How does a small protein grip a surface where oily side chains lie among acidic ones? It has to cover the hydrocarbon while leaving each charge either a partner or access to water. That is the problem posed by our target, a STAS/SEC14 domain-containing protein from a BD1-7 clade bacterium. The structures and outcomes we will see are computed, so take them as likely but untested by experiment.

Here is the target: MPVLFDWESEKILRVRYYDIISGDDAVDASLRMSSDPRFDDLRGGIIDTIDISENIADITHIEKLVAISRVMSKSNPRIRNAIVLNEDETTGALAALYTFLGNELVWDVEMFHTMTDARSWVMDH

And here is our starting minibinder, 66 residues long: MIYDIKKLNEKEIDEFIEKFVDYLNERAEKHRNETGIPGPWHPIAKRYSSKKGKKALKEMLQKAKQ

Backbone model:
């Protein structure tokens, strides 16, 4: 599974995707995040896609992710989620679609090109 | 609005695409206002505002219905 969890602090989780990722990888990562005992204290999520070479997810996976996020946001409404993009066009489109389909969730979601900007944003609230 | 993409008819697909493109442009403008640049939103909004981009979105949505 091309996903690494990096708990940078009690309040910041970096989920690093790499190589070829699927929508099931993202769903599994979201479920892992939601079941972690540290989830209730989490305030910043960073979805790091810098090192992916290919994203094979489709739109139905995005609907699943939004549904999972809706449940998670009721349990912890205080998270900011930053999505860090490389130049992969599919990932950019799917990230934007996730944000659109989840635009009524209480979580703030934003996209960035660098980890530096993402970290600054999730900490500055 | 809650979507069930597998149940969208052709009119609803067209409406979905237009709302999504409007949203992309709103997010690009918001990000620019907050940071001075549109960031990742601008190239995505530009791509899917075009006729070619909207056709690609429509094909993606139609494939998800299968």
């Amino acid at each position: 599974m091309p996903v690494l969890f990096d708990w940078e602090s009690e309040k910041i989780l970096r989920v690093r995707y790499y190589d070829i990722i699927s929508g099931d990888d993202a769903v599994d990562a979201s479920l892992r995040m939601s079941s972690d005992p540290r989830f209730d204290d989490l305030r910043g999520g960073i979805i790091d896609t810098i090192d992916i070479s290919e994203n094979i997810a489709d739109i139905t996976h995005i609907e699943k992710l939004v549904a999972i996020s809706r449940v998670m946001s009721k349990s912890n409404p205080r998270i900011r989620n930053a999505i860090v993009l490389n130049e992969d066009e599919t990932t950019g489109a799917l990230a934007a679609l996730y944000t659109f389909l989840g635009n009524e969730l209480v979580w703030d979601v934003e996209m960035f090109h660098t980890m530096t900007d993402a970290r600054s944003w999730v900490m500055d609230h | 609005m809650i979507y069930d993409i597998k149940k969208l008819n052709e009119k609803e697909i067209d409406e979905f695409i237009e709302k999504f493109v409007d949203y992309l442009n709103e997010r690009a403008e918001k990000h620019r206002n907050e940071t001075g640049i549109p960031g990742p939103w601008h190239p995505i909004a530009k791509r899917y505002s075009s006729k070619k981009g909207k056709k690609a979105l429509k094909e993606m949505l139609q494939k998800a219905k299968q």

## Design 1: W41T

We begin with W41T in the binder's second helix, where tryptophan touches target Ala96, Thr99 and Met111 and hydrogen-bonds to Glu110. Predicted affinity falls. Threonine keeps only Met111, and in this setting probably gains too little in return. The start remains the running best.

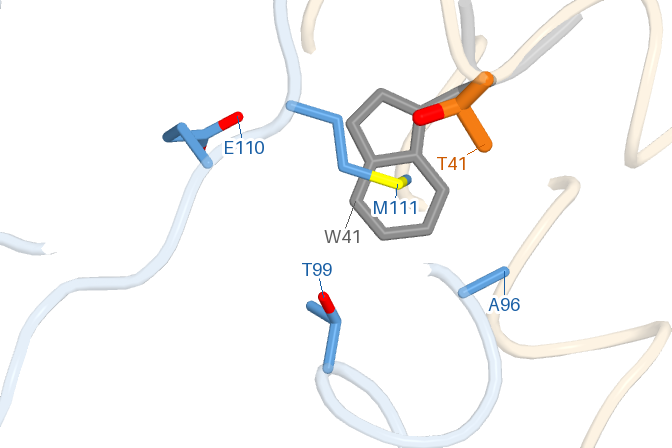
W41T beside target Ala96, Thr99, Glu110 and Met111, with the old side chain gray, the new orange and target residues blue. Only one of the repeated predictions is pictured each time, with dashes for its possible hydrogen bonds; the text counts only contacts that most of the models share.

## Design 2: R47F/Y48R

Further along, R47F/Y48R replaces an arginine salt-bridged to target Glu89 and a tyrosine resting on Ala93. The pair is predicted to destabilize the complex severely. No reliable binding arrangement emerges, so we cannot apportion blame.

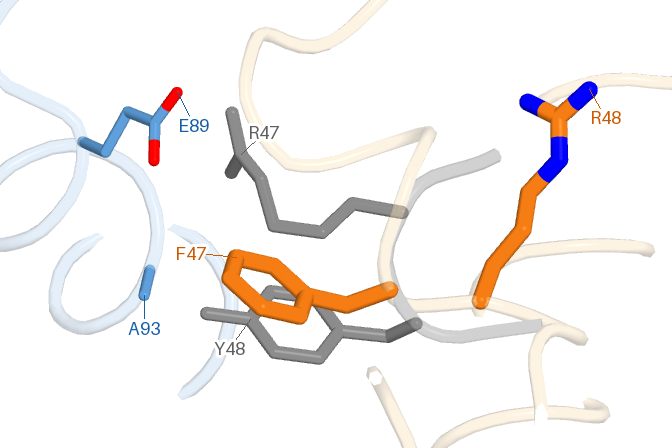
R47F/Y48R with target Glu89 and Ala93.

## Design 3: Y3F/D4H/F16Y/F20Y

Y3F/D4H/F16Y/F20Y alters three rings that together cover target Ala96, Leu97, Phe100 and Leu101, plus an aspartate near Glu63. This design is predicted to bind much more weakly. Binder Tyr20 hydrogen-bonds to the target's Ala93 backbone, but binder Phe3 leaves the patch and Tyr16 loses target Phe100. Poorer coverage and hydroxyls in oily surroundings may both contribute.

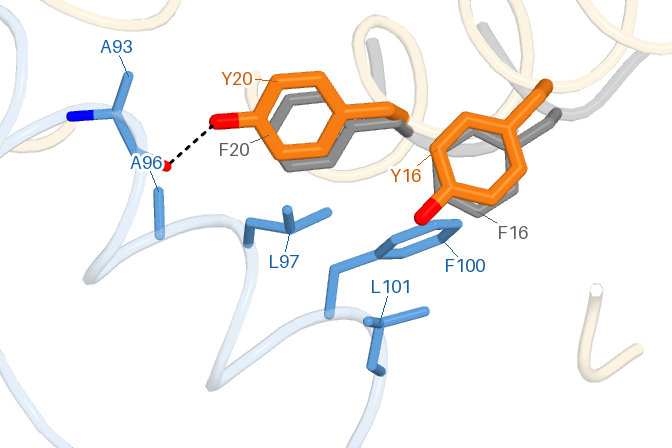
F16Y/F20Y against target Ala93, Ala96, Leu97, Phe100 and Leu101.

## Design 4: I5V

I5V trims a loop residue that touches target Ile59 and Glu63, with a backbone hydrogen bond to the latter. The change is predicted to strengthen binding, and we carry it forward. Valine keeps those interactions, while binder Phe16 now reaches target Ile59, perhaps because the smaller side chain lets its neighbors settle.

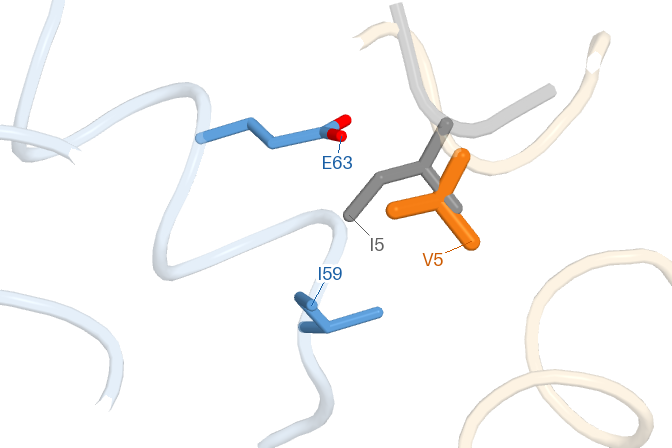
I5V beside target Ile59 and Glu63.

## Design 5: F20V/Y23F

Now consider F20V/Y23F in the first helix. Binder Phe20 covers target Ala96, Leu97 and Phe100; binder Tyr23 touches target Thr99 and Phe100 and hydrogen-bonds to the Thr99 backbone. Predicted affinity falls sharply. Valine misses Ala96, and phenylalanine cannot make the hydrogen bond. Either loss could matter.

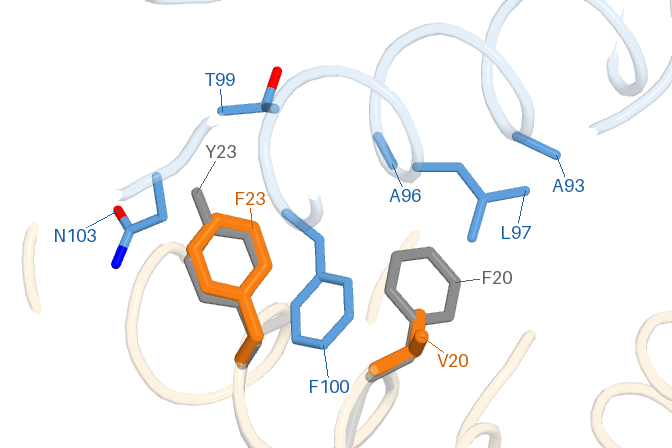
F20V/Y23F with target Ala96, Leu97, Thr99 and Phe100.

## Design 6: F20Y/R47E

F20Y/R47E adds a hydroxyl to that same Phe20 and reverses the charge paired with target Glu89. The result is predicted to bind worse. Tyrosine retains the packing and hydrogen-bonds to the backbone of target Ala93 and Leu97, but the new glutamate sits near Glu89. Repulsion is a plausible cause, as is the cost of burying a hydroxyl.

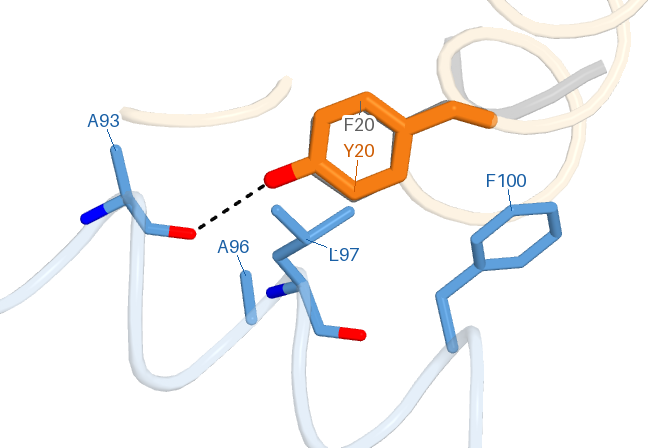
F20Y among target Ala93, Ala96, Leu97 and Phe100.

## Design 7: Y3S/F16Q/F20K/G39S

Y3S/F16Q/F20K/G39S changes the three rings around target Leu97, Phe100 and Leu101, and a loop glycine grazing His113. Together these are predicted to weaken binding drastically. The binder can no longer be placed with confidence, probably because polar side chains make a poor cover for hydrocarbon.

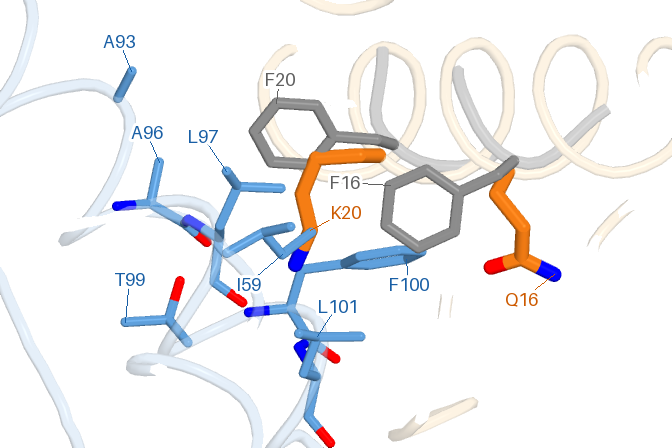
F16Q/F20K, laid onto the earlier design's pose, near target Ile59, Leu97, Phe100 and Leu101.

## Design 8: W41Q/P43D

W41Q/P43D replaces the tryptophan spanning target Ala96, Thr99, Glu110 and Met111, and a proline with no lasting contact. Predicted affinity rises, making this the running best. Glutamine hydrogen-bonds to both Glu110 and the Met111 backbone, while binder Ile37 gains target Phe112 and Asp117. An amide may suit this strand's polar groups, though the aspartate, without a steady partner, could help through the helix itself.

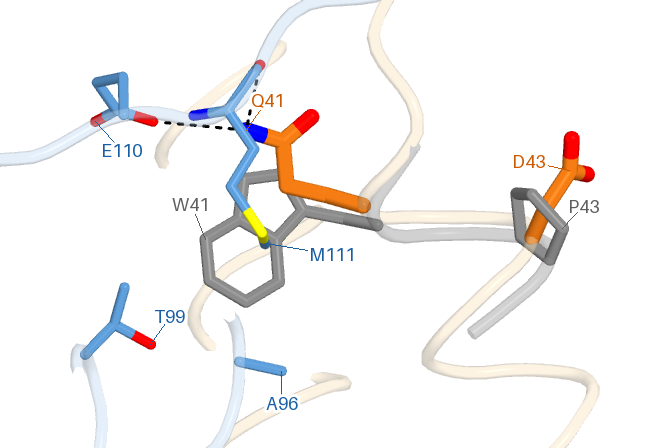
W41Q/P43D with target Ala96, Thr99, Glu110 and Met111.

## Design 9: V5I

What if we restore isoleucine with V5I? Valine currently touches target Ile59 and makes a backbone hydrogen bond to Glu63. Predicted affinity is essentially unchanged, so valine stays. Isoleucine regains packing against Glu63, and valine's earlier advantage seems to depend on context.

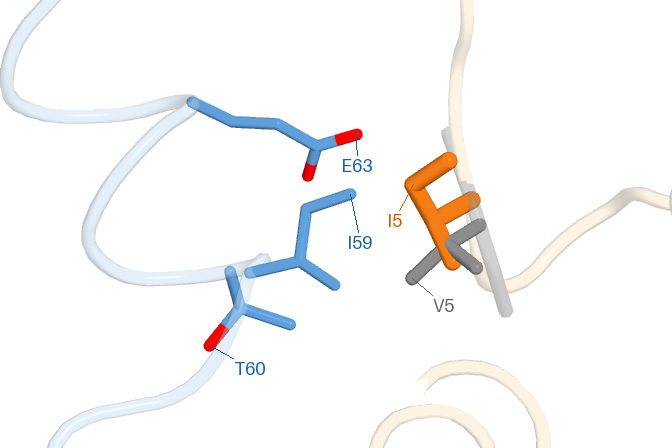
V5I near target Ile59, Thr60 and Glu63.

## Design 10: K19N/Y23F

K19N/Y23F changes a lysine brushing target Phe100 and the tyrosine bonded to the Thr99 backbone. This design is predicted to bind about equally well, and is not kept. Asparagine also brushes Phe100, and phenylalanine preserves the ring's packing. The hydroxyl looks dispensable, which casts suspicion on F20V in design 5.

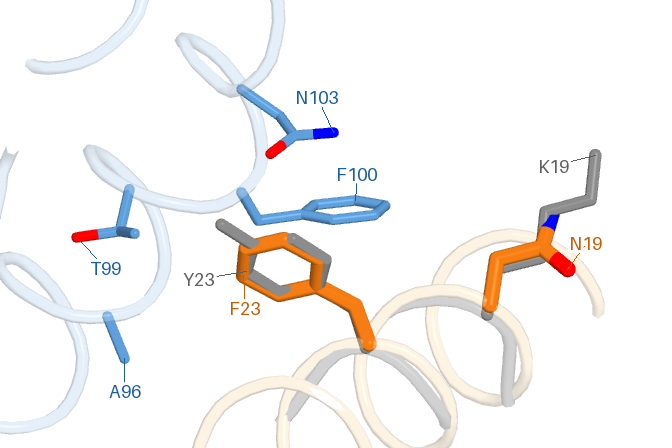
K19N/Y23F beside target Thr99, Phe100 and Asn103.

## Design 11: P40A

P40A removes a second-helix proline lying against target Leu85, Met111, Phe112 and His113. Predicted affinity holds level, and the running best stands. Alanine, which unlike proline has a backbone NH, hydrogen-bonds to the Met111 backbone. Lost contacts, including Leu85, may offset that gain.

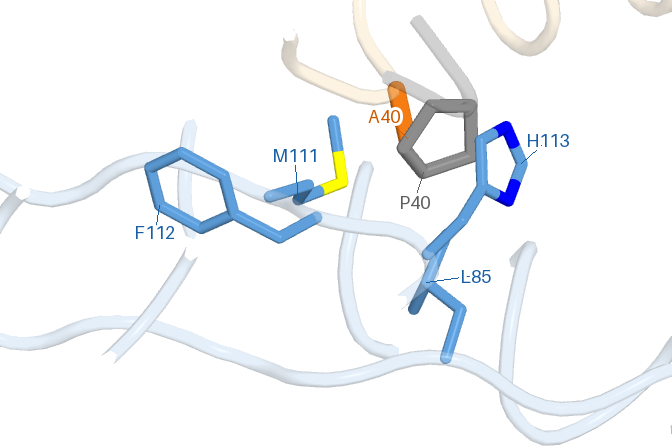
P40A with target Leu85, Met111, Phe112 and His113.

## Design 12: M1Q

At the binder's tip, M1Q replaces a methionine that touches target Phe100 and makes a backbone hydrogen bond to Glu104. It is predicted neither to stabilize nor to destabilize the complex, so methionine remains. Glutamine merely grazes target Arg70, suggesting those terminal contacts count for little.

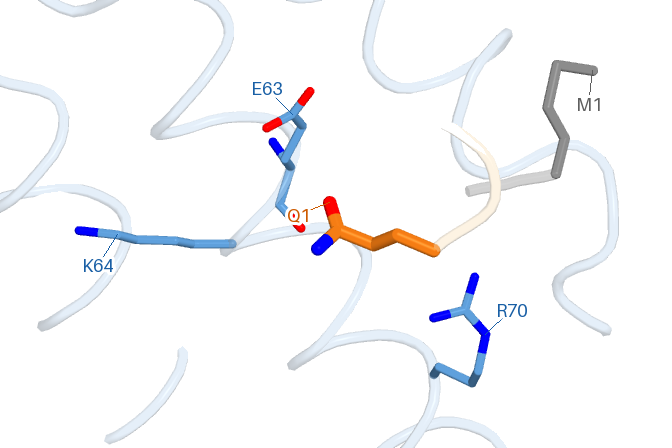
M1Q near target Glu63, Lys64 and Arg70, with the old binder laid onto the new pose.

## Design 13: H31D/Q41R/M60V/L61E

H31D/Q41R/M60V/L61E changes two hydrogen-bond partners of target Glu110, along with a third-helix methionine skimming Leu97 and a leucine against Ile59. Predicted affinity falls steeply, and no dependable pose is found. Placing acids beside Glu110 and oily Ile59 could be responsible, but we cannot separate the changes.

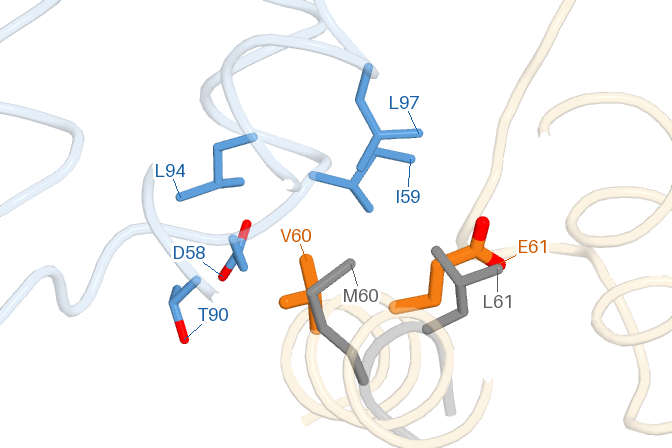
M60V/L61E near target Asp58, Ile59, Leu94 and Leu97.

## Design 14: I2W/K19V/E34H/Q41R

In I2W/K19V/E34H/Q41R, only the glutamine starts out well engaged, bonding to target Glu110 and the Met111 backbone. The combination is predicted to weaken binding. Arginine pairs with Glu110 and hydrogen-bonds to target Thr99, valine meets Phe100, and tryptophan makes only glancing contacts. Losing the Met111 bond, and packing on target Ile59 and Leu101, may outweigh these gains.

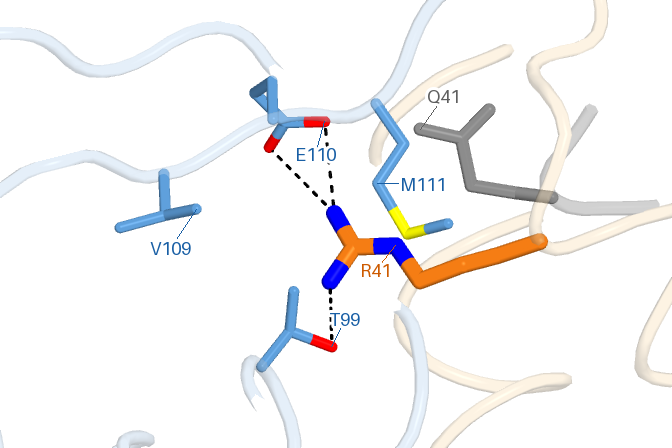
Q41R with target Thr99, Val109, Glu110 and Met111.

## Design 15: K19N/R27A/P40A/Q41T

K19N/R27A/P40A/Q41T replaces the lysine near target Phe100, an arginine bonded to Glu110 and the Val109 backbone, and the proline and glutamine on Met111. This design is predicted to bind more tightly and becomes the running best.

Binder Ala40 hydrogen-bonds to the target's Met111 backbone, binder Thr41 to target Glu110, and the asparagine rests on Phe100. Binder Ala27 has no steady contact. Threonine lacked the Glu110 bond in design 1, so its new neighbors may position it better, though no single change can take the credit.

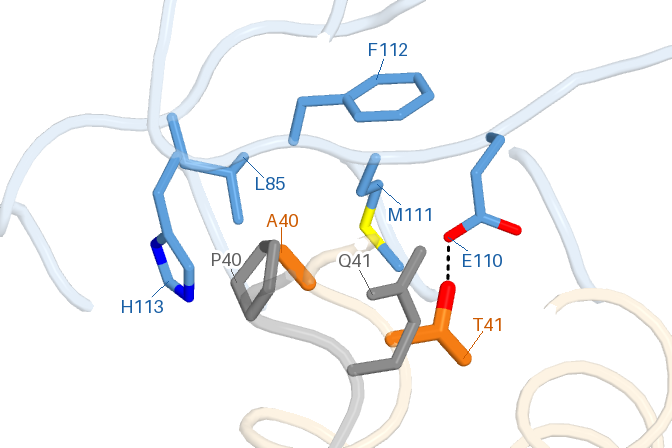
P40A/Q41T beside target Leu85, Glu110, Met111, Phe112 and His113.

## Design 16: D4E/A40N

D4E/A40N lengthens the aspartate near target Glu63 and the alanine on Met111, Phe112 and His113. The pair is predicted to destabilize the complex greatly. Glutamate scarcely reaches Glu63, while asparagine gains target Leu85 and a hydrogen bond to His113 but loses the Met111 backbone bond. The larger side chain may disturb the fit against the strand.

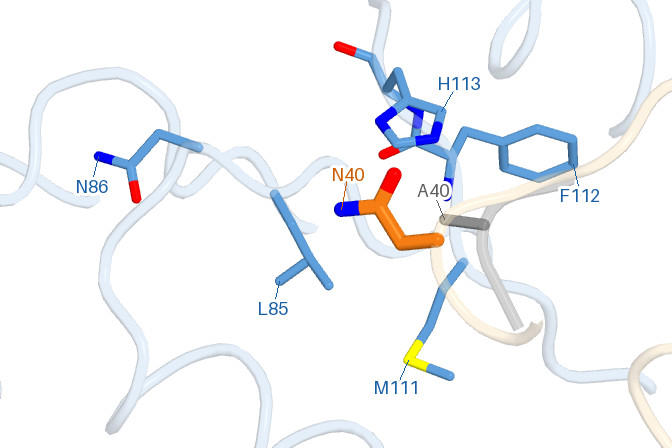
A40N with target Leu85, Met111, Phe112 and His113.

## Design 17: N19D/I44G/R47H/Y48F

N19D/I44G/R47H/Y48F changes an asparagine on target Phe100, an isoleucine on Leu85 and Met111, an arginine grazing Glu89 and a tyrosine on Ala93. It is predicted to bind far worse. Aspartate and phenylalanine keep their predecessors' contacts, while glycine and histidine hold none. Glycine is a likely contributor, since it removes packing and tends to loosen helices.

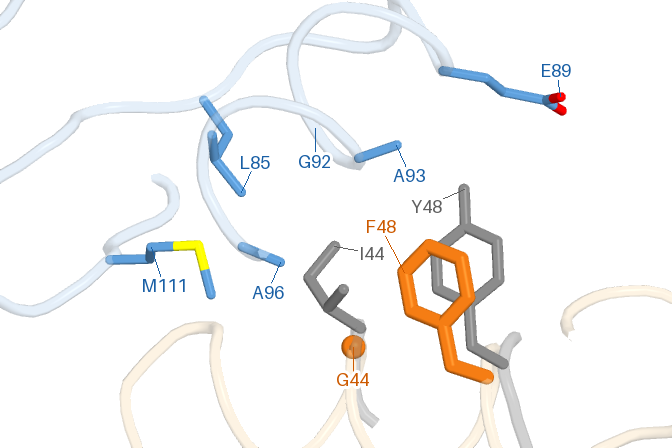
I44G/Y48F near target Leu85, Glu89, Ala93 and Met111.

## Design 18: K6I/I37V/A40R/L61F

K6I/I37V/A40R/L61F alters a lysine on target Thr60, an isoleucine on Asp117, Ser120 and Trp121, the alanine on Met111 and a leucine on Ile59. Predicted affinity falls a long way. Arginine keeps the backbone bond and pairs with target Glu87, the new isoleucine keeps Thr60, and phenylalanine adds Leu97. Valine trades its old partners for target Phe112, which may hurt, but the contacts do not clearly explain so large a loss.

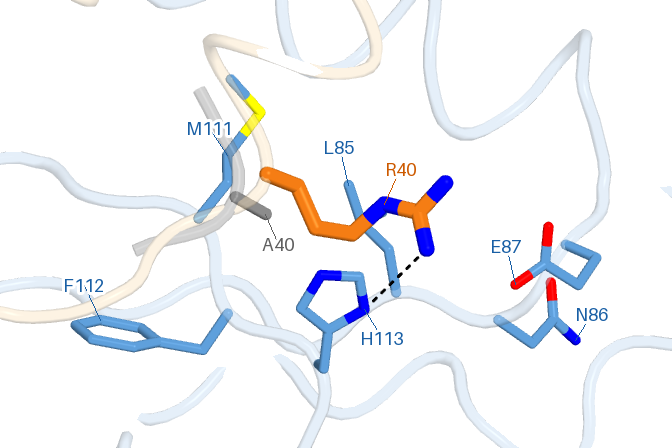
A40R beside target Leu85, Glu87, Met111, Phe112 and His113.

## What this target wants

The best overall is design 15, which carries I5V/K19N/R27A/P40A/W41T/P43D and is predicted to bind much more tightly than the start.

Its sequence is: MIYDVKKLNEKEIDEFIENFVDYLNEAAEKHRNETGIPGATHDIAKRYSSKKGKKALKEMLQKAKQ

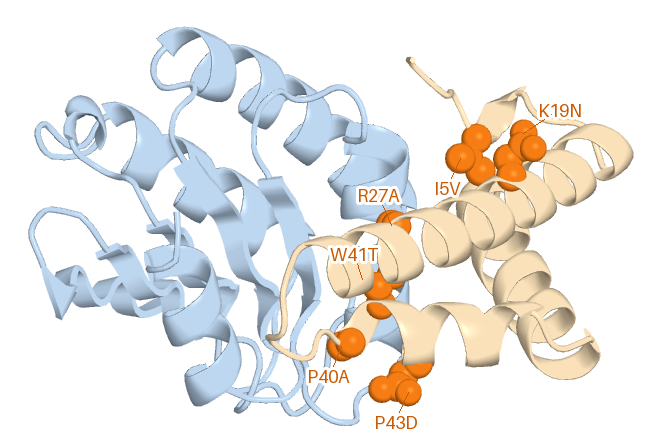
The final complex, with the target pale blue, the binder pale orange and side chains differing from the start as orange spheres.

The predictions favor a hydrophobic cover over target Ala96, Leu97, Phe100 and Leu101, supplied by binder Phe16 and Phe20 and flanked by rings at positions 3 and 23. Beside it, binder Val5 and Leu61 offer aliphatic side chains to target Ile59.

At the target's strand, they favor a compact residue at binder position 40, and a neutral polar one at 41 that hydrogen-bonds to target Glu110. Binder Ile37 and Ile44 add packing on either side, Tyr48 covers target Ala93, and binder Asp43 ends up bonded to target His113.

They argue against polar replacements for the central phenylalanines, longer side chains at binder position 40, glycine at 44, and new acids facing target Glu89, Glu110 or Ile59, although these warnings all come from combined changes. An extra hydrogen bond or salt bridge is no guarantee that predicted affinity will rise, so always ask what fit was given up to make it.